# Reading a Protein Interface One Change at a Time: A Minibinder Against a Winged Helix Protein

These notes follow a single small binder through a series of sequence changes, each made on the best design so far. Before reading each outcome, pause and predict it from the chemistry.

The target is a winged helix DNA-binding protein from an uncultured *Novosphingobium* species, and the binder is a minibinder of 68 residues. Every structure and every outcome in these notes was computed, and nothing was measured in a laboratory.

Target sequence: MIADERARELLRAAFDLFSDEPLIDPVETASSPSRPRDRIDFAEKLYNLRSARAETFGHDLFGEPAWDILLDLFIQKGRGRRVSVTSACIASNVPATTALRWISILGDRGLIEKRNDPEDKRRTFLEISERGLREMTHFLTNLSSSRESDNGRP

Starting binder sequence: PPFTSAEHDEAAAQLMDRVEALRDEVRGSSPELARGLADLRLKLKRASYNRGSARNFRIFQEINRRLQ

Backbone model:
């Protein structure tokens, strides 16, 4: 079948393209996140662990979109990257209409802020607020102090 | 930066949608290919979480181009 041939070509191409480096997250022992970069790396491990849980058991069973958005915004801010509304919706792991409601709730609670792109007025970016940054930093520091593994639940 | 978070996420979402559509097309004729595509979709989902990866972005774009 033509579809079967396309599937084989796709799988071969994907195998070739991924062969340079494994896509499996390397296992690293996280040190205490006393430094800003170490906290960002720790937050990324927490985000990836949550995604692995959803991949294992299905996204339908777990819904923590506000937490996923906060983690993503914390990580991206620490890495100097802008986050579009579309990107935040994808990070939430729920449909965009539901994600937009949570973005609004997070903004209303002062945990995130919307910013306009000065070069394109139709684009908005999201950023973790100063309060959100302080709260997330405190949370991640206390979590790693308890010596828990990378089992980050919101 | 060579790409934005939005460009990365669009490429990843488009690719995963196309892989799922192809998986549906082959499910009746080849269970083996359908399983391979399911495994690929899982790998793509994991890779999409690393939104700053230029390597992953280039992979998403190349595979999407081949699926055009």
């Amino acid at each position: 079948m033509i579809a079967d041939e396309r599937a084989r070509e796709l799988l071969r191409a994907a195998f070739d393209l991924f062969s340079d480096e494994p896509l499996i997250d390397p296992v690293e022992t996280a040190s205490s996140p006393s430094r800003p970069r170490d906290r960002i790396d720790f937050a990324e491990k927490l985000y990836n662990l949550r995604s692995a849980r959803a991949e294992t058991f299905g996204h339908d069973l777990f819904g923590e979109p506000a937490w996923d958005i906060l983690l993503d915004l914390f990580i991206q801010k620490g890495r100097g990257r802008r986050v579009s509304v579309t990107s935040a919706c994808i990070a939430s792991n729920v449909p965009a209409t539901t994600a937009l409601r949570w973005i609004s709730i997070l903004g209303d609670r002062g945990l995130i802020e919307k910013r306009n792109d000065p070069e394109d007025k139709r684009r908005t970016f999201l950023e973790i607020s100063e309060r959100g940054l302080r709260e997330m930093t405190h949370f991640l520091t206390n979590l790693s102090s308890s010596r828990e593994s990378d089992n980050g639940r919101p | 930066p060579p790409f934005t978070s939005a460009e990365h996420d669009e490429a990843a979402a488009q690719l995963m949608d196309r892989v799922e559509a192809l998986r549906d097309e082959v499910r009746g004729s080849s269970p083996e290919l359908a399983r391979g595509l399911a495994d690929l979709r899982l790998k793509l989902k994991r890779a999409s979480y690393n939104r700053g990866s230029a390597r992953n972005f280039r992979i998403f774009q190349e595979i999407n181009r081949r699926l055009q």

## The site

The target surface has two characters. One part is greasy, built from A3, A7, L10, L11, A14, L17 and F18 of the target, with I90 further off. The other part is polar and charged, and includes the target's D4, E44, E55, D72, R79 and R81.

The starting binder is a bundle of three helices. In the model, its L22, L33, L37, L40, I63 and L67 covered much of the greasy strip, while L44 and I59 reached the target's F18. Its Y49 lay against the target's Y47, and R55 hydrogen-bonded to the backbone of the target's F18.

## 1. K43Y and R46L

Both changes were on helix 2 of the binder. K43 made only a loose contact with the target's L23, and R46 had no lasting contact with the target.

Introducing the pair was predicted to weaken binding to the target, so neither change was kept. The model could not place either new side chain reliably. Both changes removed a positive charge, which may have mattered near a surface with acidic residues, but the contacts do not settle it or separate the two.

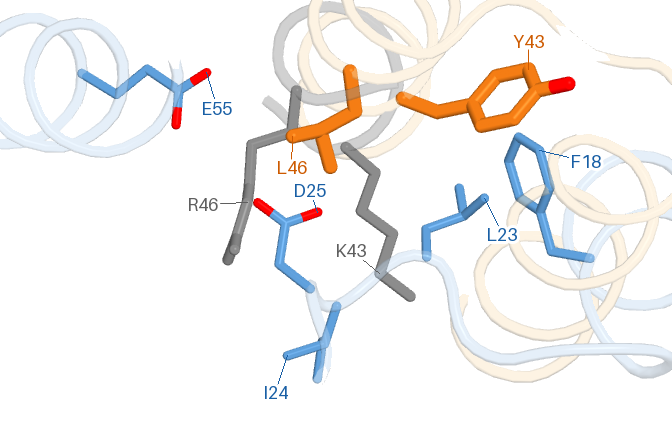
Close-up of K43Y and R46L, with the old side chains in gray, the new ones in orange and the target's F18, L23, I24, D25 and E55 in blue. Each close-up shows one of several predicted models, with close polar atoms joined by dashes; a bond that most other predictions lack is treated as absent in the text.

## 2. K45R

K45, also on helix 2, sat loosely near the target's E55. The change to arginine kept the positive charge and altered the shape of the group carrying it.

Against the target, the K45R variant was predicted to perform on par with the best design so far, which stayed as it was. The position of R45 was uncertain in the model. Keeping the charge probably explains why so little changed.

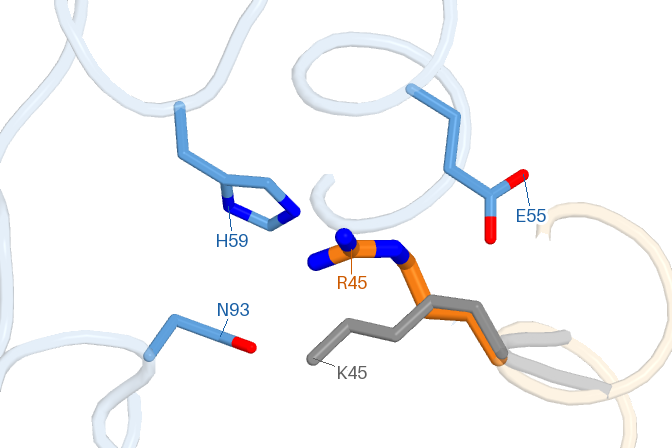
Close-up of K45R, with the target's E55, H59 and N93 drawn.

## 3. L33M and R55L

L33 on helix 2 was packed against the target's D4, A7 and R8. R55 on helix 3 made a side-chain hydrogen bond to the backbone of the target's F18. This variant swapped one greasy residue for another and replaced a charged residue with a greasy one.

Predicted affinity for the L33M, R55L variant went down, and the earlier design was retained. Neither new side chain had a dependable position. Leucine cannot make the side-chain hydrogen bond that R55 made, which is a likely part of the loss, though L33M may have contributed too.

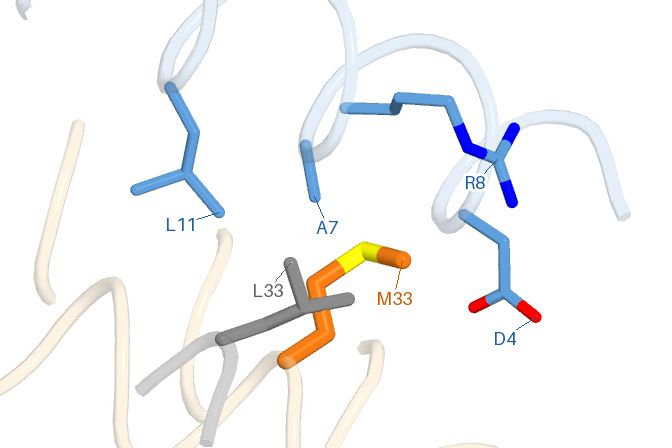
Close-up of L33M, with the target's D4, A7, R8 and L11 drawn.

## 4. L37E and R46H

L37 on helix 2 packed against the target's A7 and L11, in the middle of the greasy strip. R46 still had no lasting contact. The changes put an acid at the first position and histidine at the second.

The L37E, R46H form was predicted to perform worse than the best design so far, and both changes were dropped. The model gave no trustworthy placement for E37 or H46. A charged side chain is a poor match for A7 and L11, so L37E is a plausible cause, but this variant alone cannot prove it.

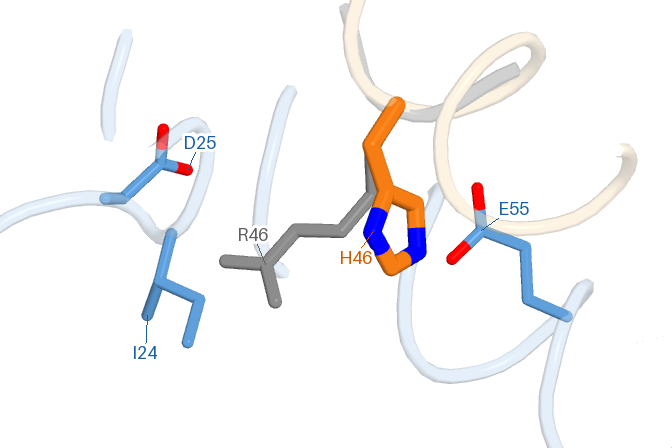
Close-up of R46H, with the target's I24, D25 and E55 drawn.

## 5. S5T

S5 lies near the start of helix 1 and had no lasting contact with the target. Threonine adds one methyl group and keeps the hydroxyl.

As for S5T, the binder ended up with predicted binding about as good as before, and the change was not carried forward. T5 found no steady partner on the target either. The binder's pose shifted somewhat, but a small change away from the contacts would be expected to matter little.

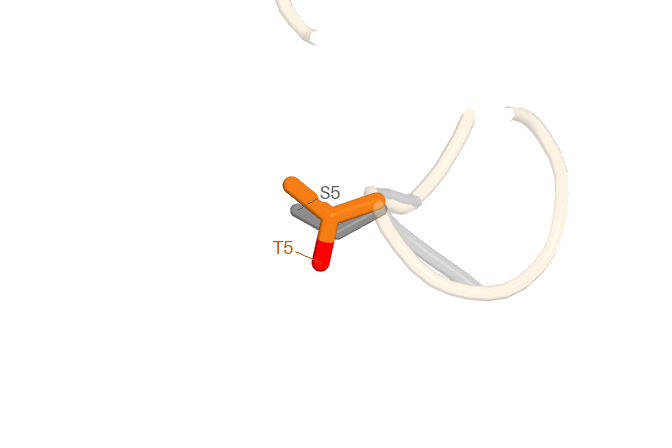
Close-up of S5T, where no target residue is close enough to be drawn.

## 6. D9I

D9, on helix 1, also lacked a steady target contact in this design. Isoleucine replaced its negative charge with a greasy side chain.

With D9I in place, predicted binding was about the same as for the best design so far, which remained the starting point. I9 made no lasting contact. The pose shifted, and the binder's A47 came to pack on the target's F18, yet this brought no predicted gain.

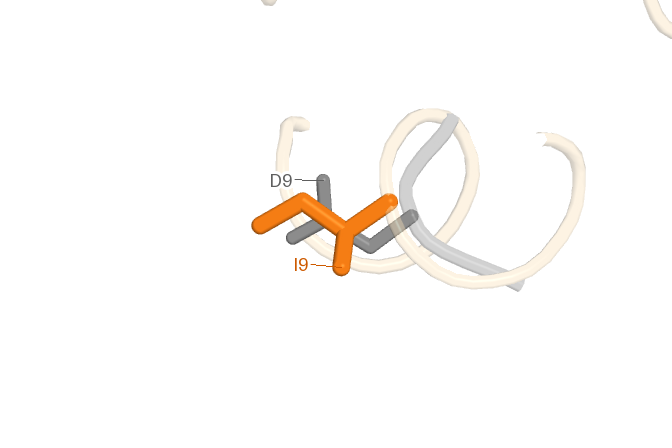
Close-up of D9I, where no target residue is close enough to be drawn.

## 7. K45E

This variant returned to K45, still only loosely near the target's E55, and reversed its charge.

Introducing K45E was predicted to leave binding about the same, and lysine was kept. E45 had no steady contact with the target, and the pose shifted. With so loose a contact to begin with, there was probably little to lose.

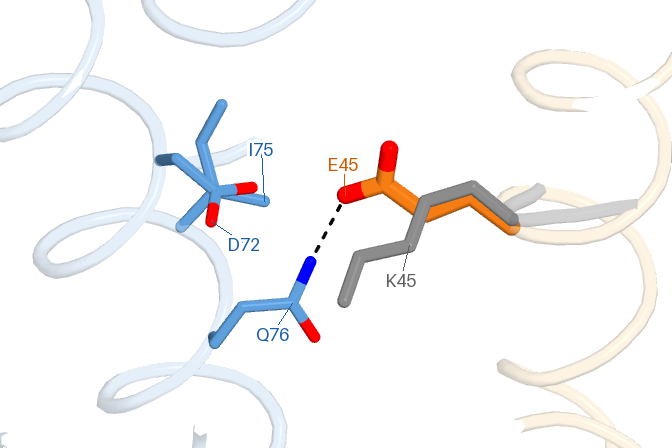
Close-up of K45E, with the target's D72, I75 and Q76 drawn.

## 8. R46Y

Here R46 was changed by itself, to a large aromatic residue. As before, the arginine had no lasting contact with the target.

Against the target, the R46Y variant was predicted to perform on par with the best design so far, and R46 stayed. The model was unsure where Y46 belonged. The result suggests that losing this arginine was not costly in itself at this stage, although leucine and histidine were never tried here alone.

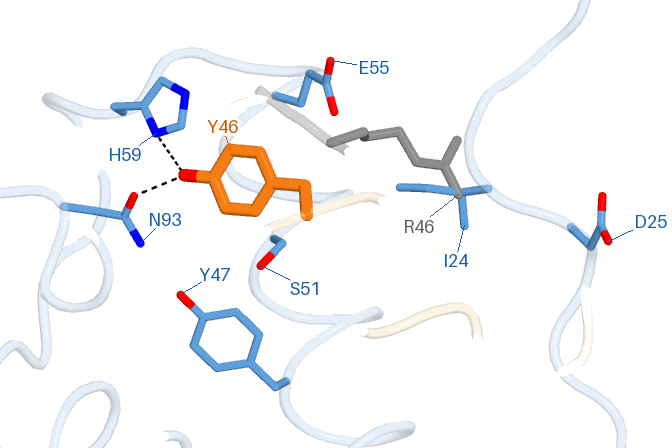
Close-up of R46Y, with the target's I24, D25, Y47, S51, E55, H59 and N93 drawn.

## 9. R41M and I59D

R41 on helix 2 had no steady contact with the target. I59 on helix 3 packed on the target's L17 and F18. One change replaced a charge with a greasy side chain, and the other did the reverse.

Predicted affinity for the R41M, I59D variant went up by a large margin, so both changes were carried forward. M41 now packed on the target's I90. D59 kept its packing on L17 and F18 and added a side-chain hydrogen bond to the backbone of F18, something isoleucine cannot do. That bond probably helped, but the two changes cannot be separated.

The pose also shifted. The binder's D9 formed a salt bridge with the target's R79, A13 packed on R81, and L15 packed on F18. In exchange, the binder's E62 lost its contact with L17, and I63 lost its contact with A14.

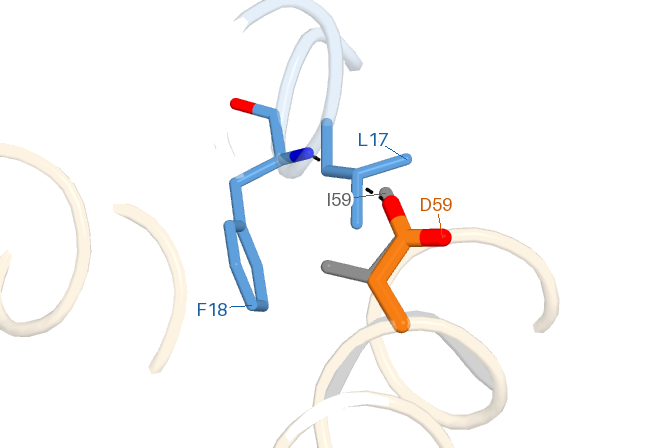
Close-up of I59D, with the target's L17 and F18 drawn.

## 10. L15F

L15 on helix 1 now packed on the target's F18. Phenylalanine is also greasy, but bulkier and aromatic.

The L15F form was predicted to perform far worse than the best design so far, so leucine stayed. F15 had no settled position in the model. Its extra bulk may not fit beside F18.

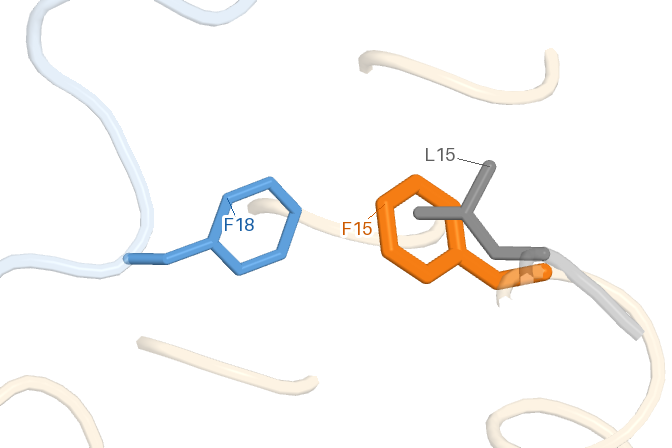
Close-up of L15F, with the target's F18 drawn.

## 11. S53D and R55I

S53, in the loop before helix 3, hydrogen-bonded to the target's D20 and packed against it. R55 packed on the same aspartate. The variant put an acid at 53 and a greasy residue at 55.

As for S53D with R55I, the binder ended up with far worse predicted binding, and neither change was kept. Both new side chains were poorly defined. Together, the changes placed a negative charge near D20 and removed a positive one, a likely source of repulsion. How the loss divides between them is unknown.

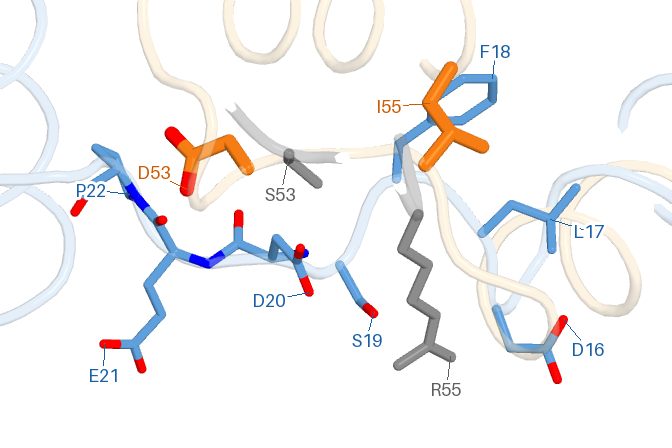
Close-up of S53D and R55I, with the target's D16, L17, F18, S19, D20, E21 and P22 drawn.

## 12. L42I

L42 on helix 2 packed on the target's I90. Isoleucine is the same size and just as greasy, but branches closer to the backbone.

With L42I in place, predicted binding was weaker than for the best design so far, and leucine was retained. I42 had no steady target contact. The pose shifted, and the binder lost the D9 salt bridge with R79, the packing of A13 on R81 and the hydrogen bond from E20 to S84. Since greasiness barely changed, side-chain shape is the likelier issue.

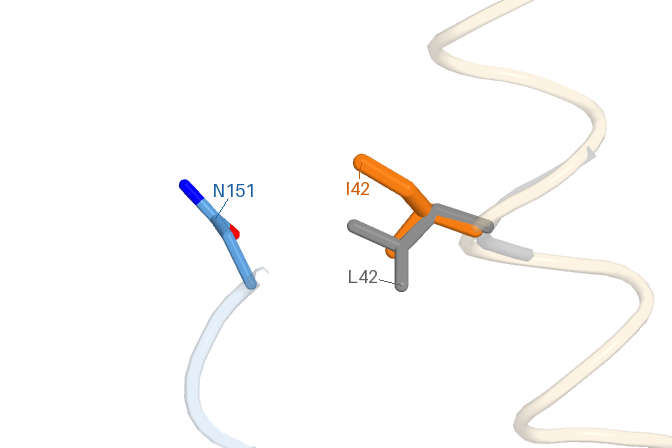
Close-up of L42I, with the target's N151 drawn.

## 13. Y49R and R66S

Y49, at the end of helix 2, was now deeply involved. It packed on the target's E44, Y47, I75 and R79, its side chain hydrogen-bonded to D72 and Q76, and its backbone hydrogen-bonded to N48. R66 on helix 3 packed on A13.

Introducing both changes was predicted to weaken binding, so they were set aside. R49 kept only the packing on Y47, and S66 had no lasting contact. The binder's I63 and L67 gained contacts with A14 and R6, but the contacts of D9, A13 and E20 with R79, R81 and S84 were lost. Losing the tyrosine's many contacts probably hurt, though R66S may share the blame.

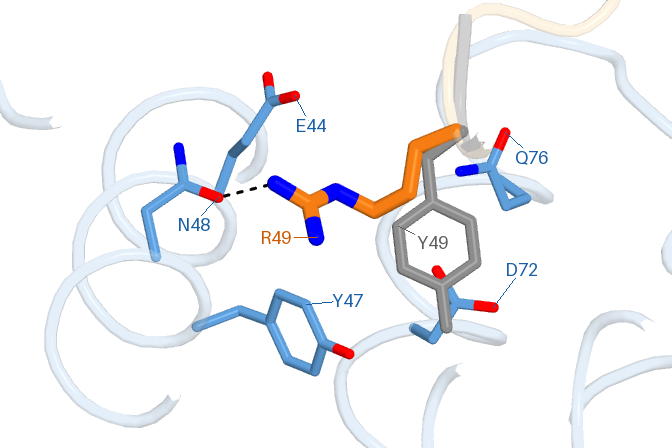
Close-up of Y49R, with the target's E44, Y47, N48, D72 and Q76 drawn.

## 14. Y49A

This variant changed Y49 alone, trimming the same well-connected tyrosine to a single methyl group.

Against the target, the Y49A variant was predicted to perform worse than the best design so far, and tyrosine stayed. A49 made no steady contact, the pose shifted, and the same contacts of D9, A13 and E20 disappeared. Alanine has neither the ring nor the hydroxyl, which likely accounts for the loss.

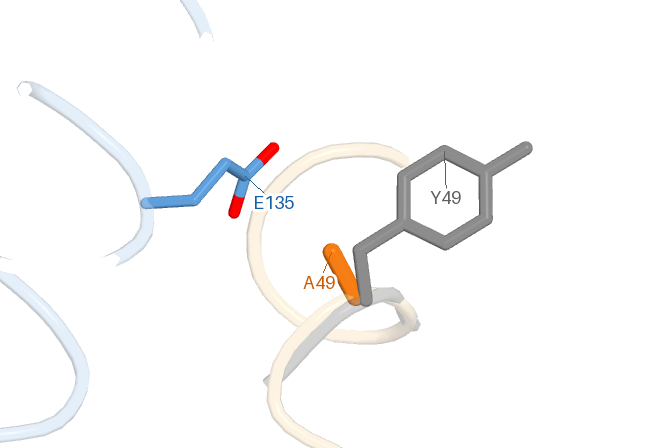
Close-up of Y49A, with the target's E135 drawn.

## 15. A38K

A38 on helix 2 only grazed the target's I90. Lysine is much longer, with a greasy stem and a charged tip.

Predicted affinity for the A38K variant went up, and K38 was carried forward. K38 packed on I90, probably through the extra reach of its stem. Nearby, the binder's L40 gained packing on F18 while K43 lost it.

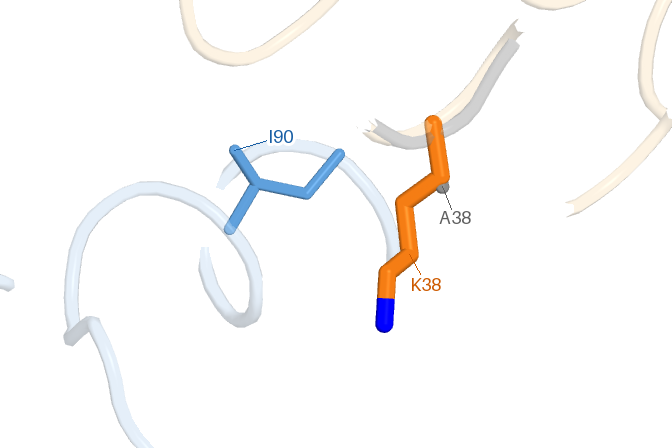
Close-up of A38K, with the target's I90 drawn.

## 16. L44I

L44 on helix 2 packed on the target's F18. The swap was again leucine to isoleucine, as at position 42.

The L44I form was predicted to perform better than the best design so far, so I44 was kept. It packed on F18 just as leucine had, and the contacts do not explain the gain. A subtle difference in fit is possible.

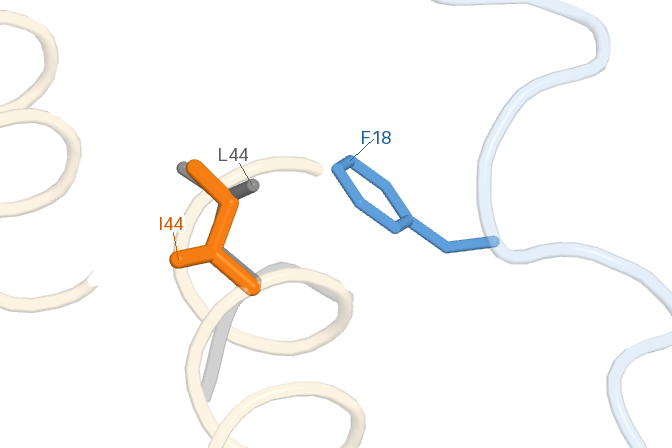
Close-up of L44I, with the target's F18 drawn.

## 17. K45F and N50W

K45 was no longer a bystander. It formed a salt bridge with the target's D72, hydrogen-bonded to S87, and packed on Y47, D72 and A91. N50, in the following loop, made side-chain hydrogen bonds to the backbone of P22 and I24. Both were replaced by large aromatics.

As for K45F with N50W, the binder ended up with far worse predicted binding, and both changes were rejected. Neither aromatic was placed with confidence. Phenylalanine cannot form a salt bridge with D72, a probable part of the loss, but N50W was changed at the same time.

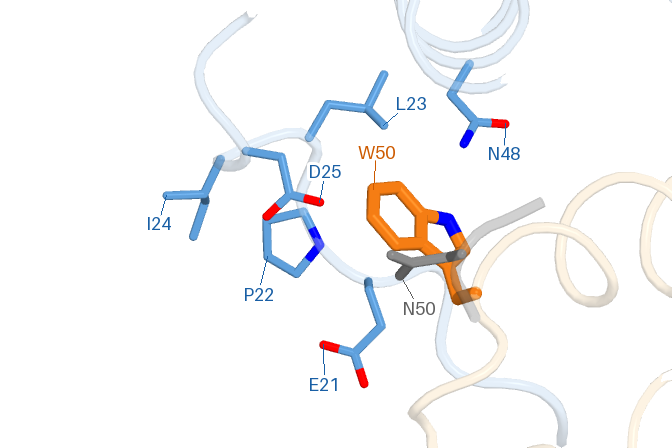
Close-up of N50W, with the target's E21, P22, L23, I24, D25 and N48 drawn.

## 18. D9E and K38A

D9 packed on the target's R79 and formed a salt bridge with it, while K38 packed on I90. The variant lengthened the acid and returned position 38 to alanine.

With D9E and K38A in place, predicted binding was far weaker than for the best design so far, which kept D9 and K38. The pose shifted. E9 paired with the target's R123 and hydrogen-bonded to S84, and A38 packed on E55. The binder's M41 lost I90, E10 lost its salt bridge with R81, and E20 lost S84. Keeping the negative charge at position 9 did not preserve the old arrangement, but the two changes cannot be judged separately.

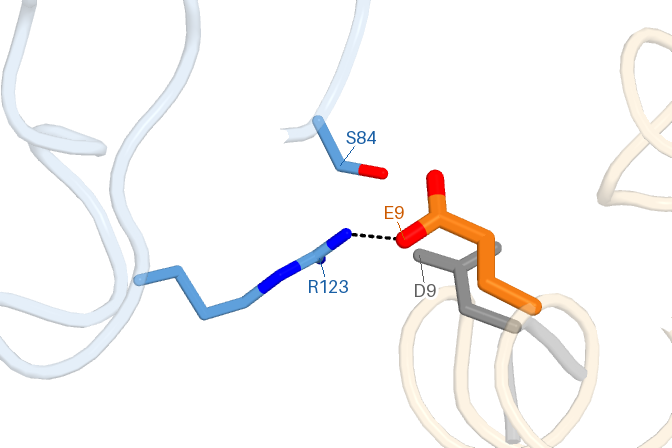
Close-up of D9E, with the target's S84 and R123 drawn.

## 19. R23L and R35E

R23 on helix 1 brushed the target's T86, and R35 on helix 2 had no steady contact. One became greasy, the other acidic.

Introducing the pair was predicted to improve binding, and both changes were kept. L23 still only brushed T86, and E35 still touched nothing steadily. Elsewhere, the binder's R27 gained a hydrogen bond to T86 and R55 gained one to S19, while V26 lost its contact with D4. The direct contacts of the changed residues do not explain the gain.

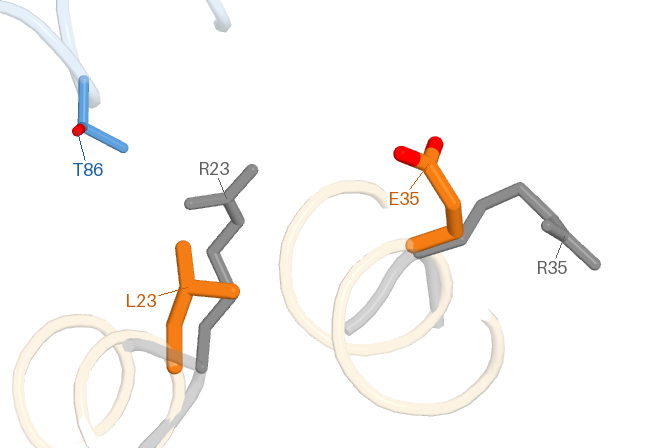
Close-up of R23L and R35E, with the target's T86 drawn.

## The final design

The last variant was the overall best, predicted to bind far better than the starting design. It carries R23L, R35E, A38K, R41M, L44I and I59D.

Final binder sequence: PPFTSAEHDEAAAQLMDRVEALLDEVRGSSPELAEGLKDLMLKIKRASYNRGSARNFRDFQEINRRLQ

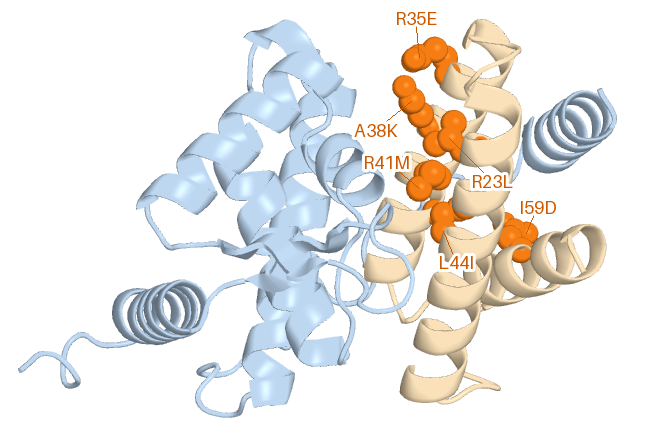
The whole final complex, with the target in pale blue, the binder in pale orange and the side chains that differ from the start as orange spheres.

## What this target wants from a binder

The predictions favor a greasy core facing the target's A3, A7, L10, L11 and A14, supplied by the binder's L22, L33, L37, L40, I63 and L67. An acid at 37 came with a loss, though alongside another change. Position 15 favors leucine against F18, with phenylalanine predicted to be far worse. Leucine was preferred at 42 and isoleucine at 44, so even similar greasy residues should be tested position by position. Near I90, K38 and M41 also supply useful packing.

Position 49 favors tyrosine, which combines packing with hydrogen bonds; alanine alone was predicted to be worse. Aspartate at 59 looks well suited to the backbone of F18, although it arrived together with M41.

Charge should match its surroundings. In the final model D9 pairs with R79, D17 with R81, K45 with D72, and R55 with E21. Both variants that replaced R55 with a greasy residue were predicted to lose, but each carried a second change. Position 45 tolerated arginine or glutamate while its contact was loose; its replacement by phenylalanine, together with N50W, came after lysine had gained firm partners, and was predicted to be far worse. A residue's importance can therefore change as the pose changes.

The predictions advise against bulky aromatics at 15, loss of the tyrosine at 49, and, more tentatively, added negative charge near D20 or aromatics at 45 and 50. Gains at positions with little direct contact, such as 23 and 35, remain unexplained and are best treated as leads to test.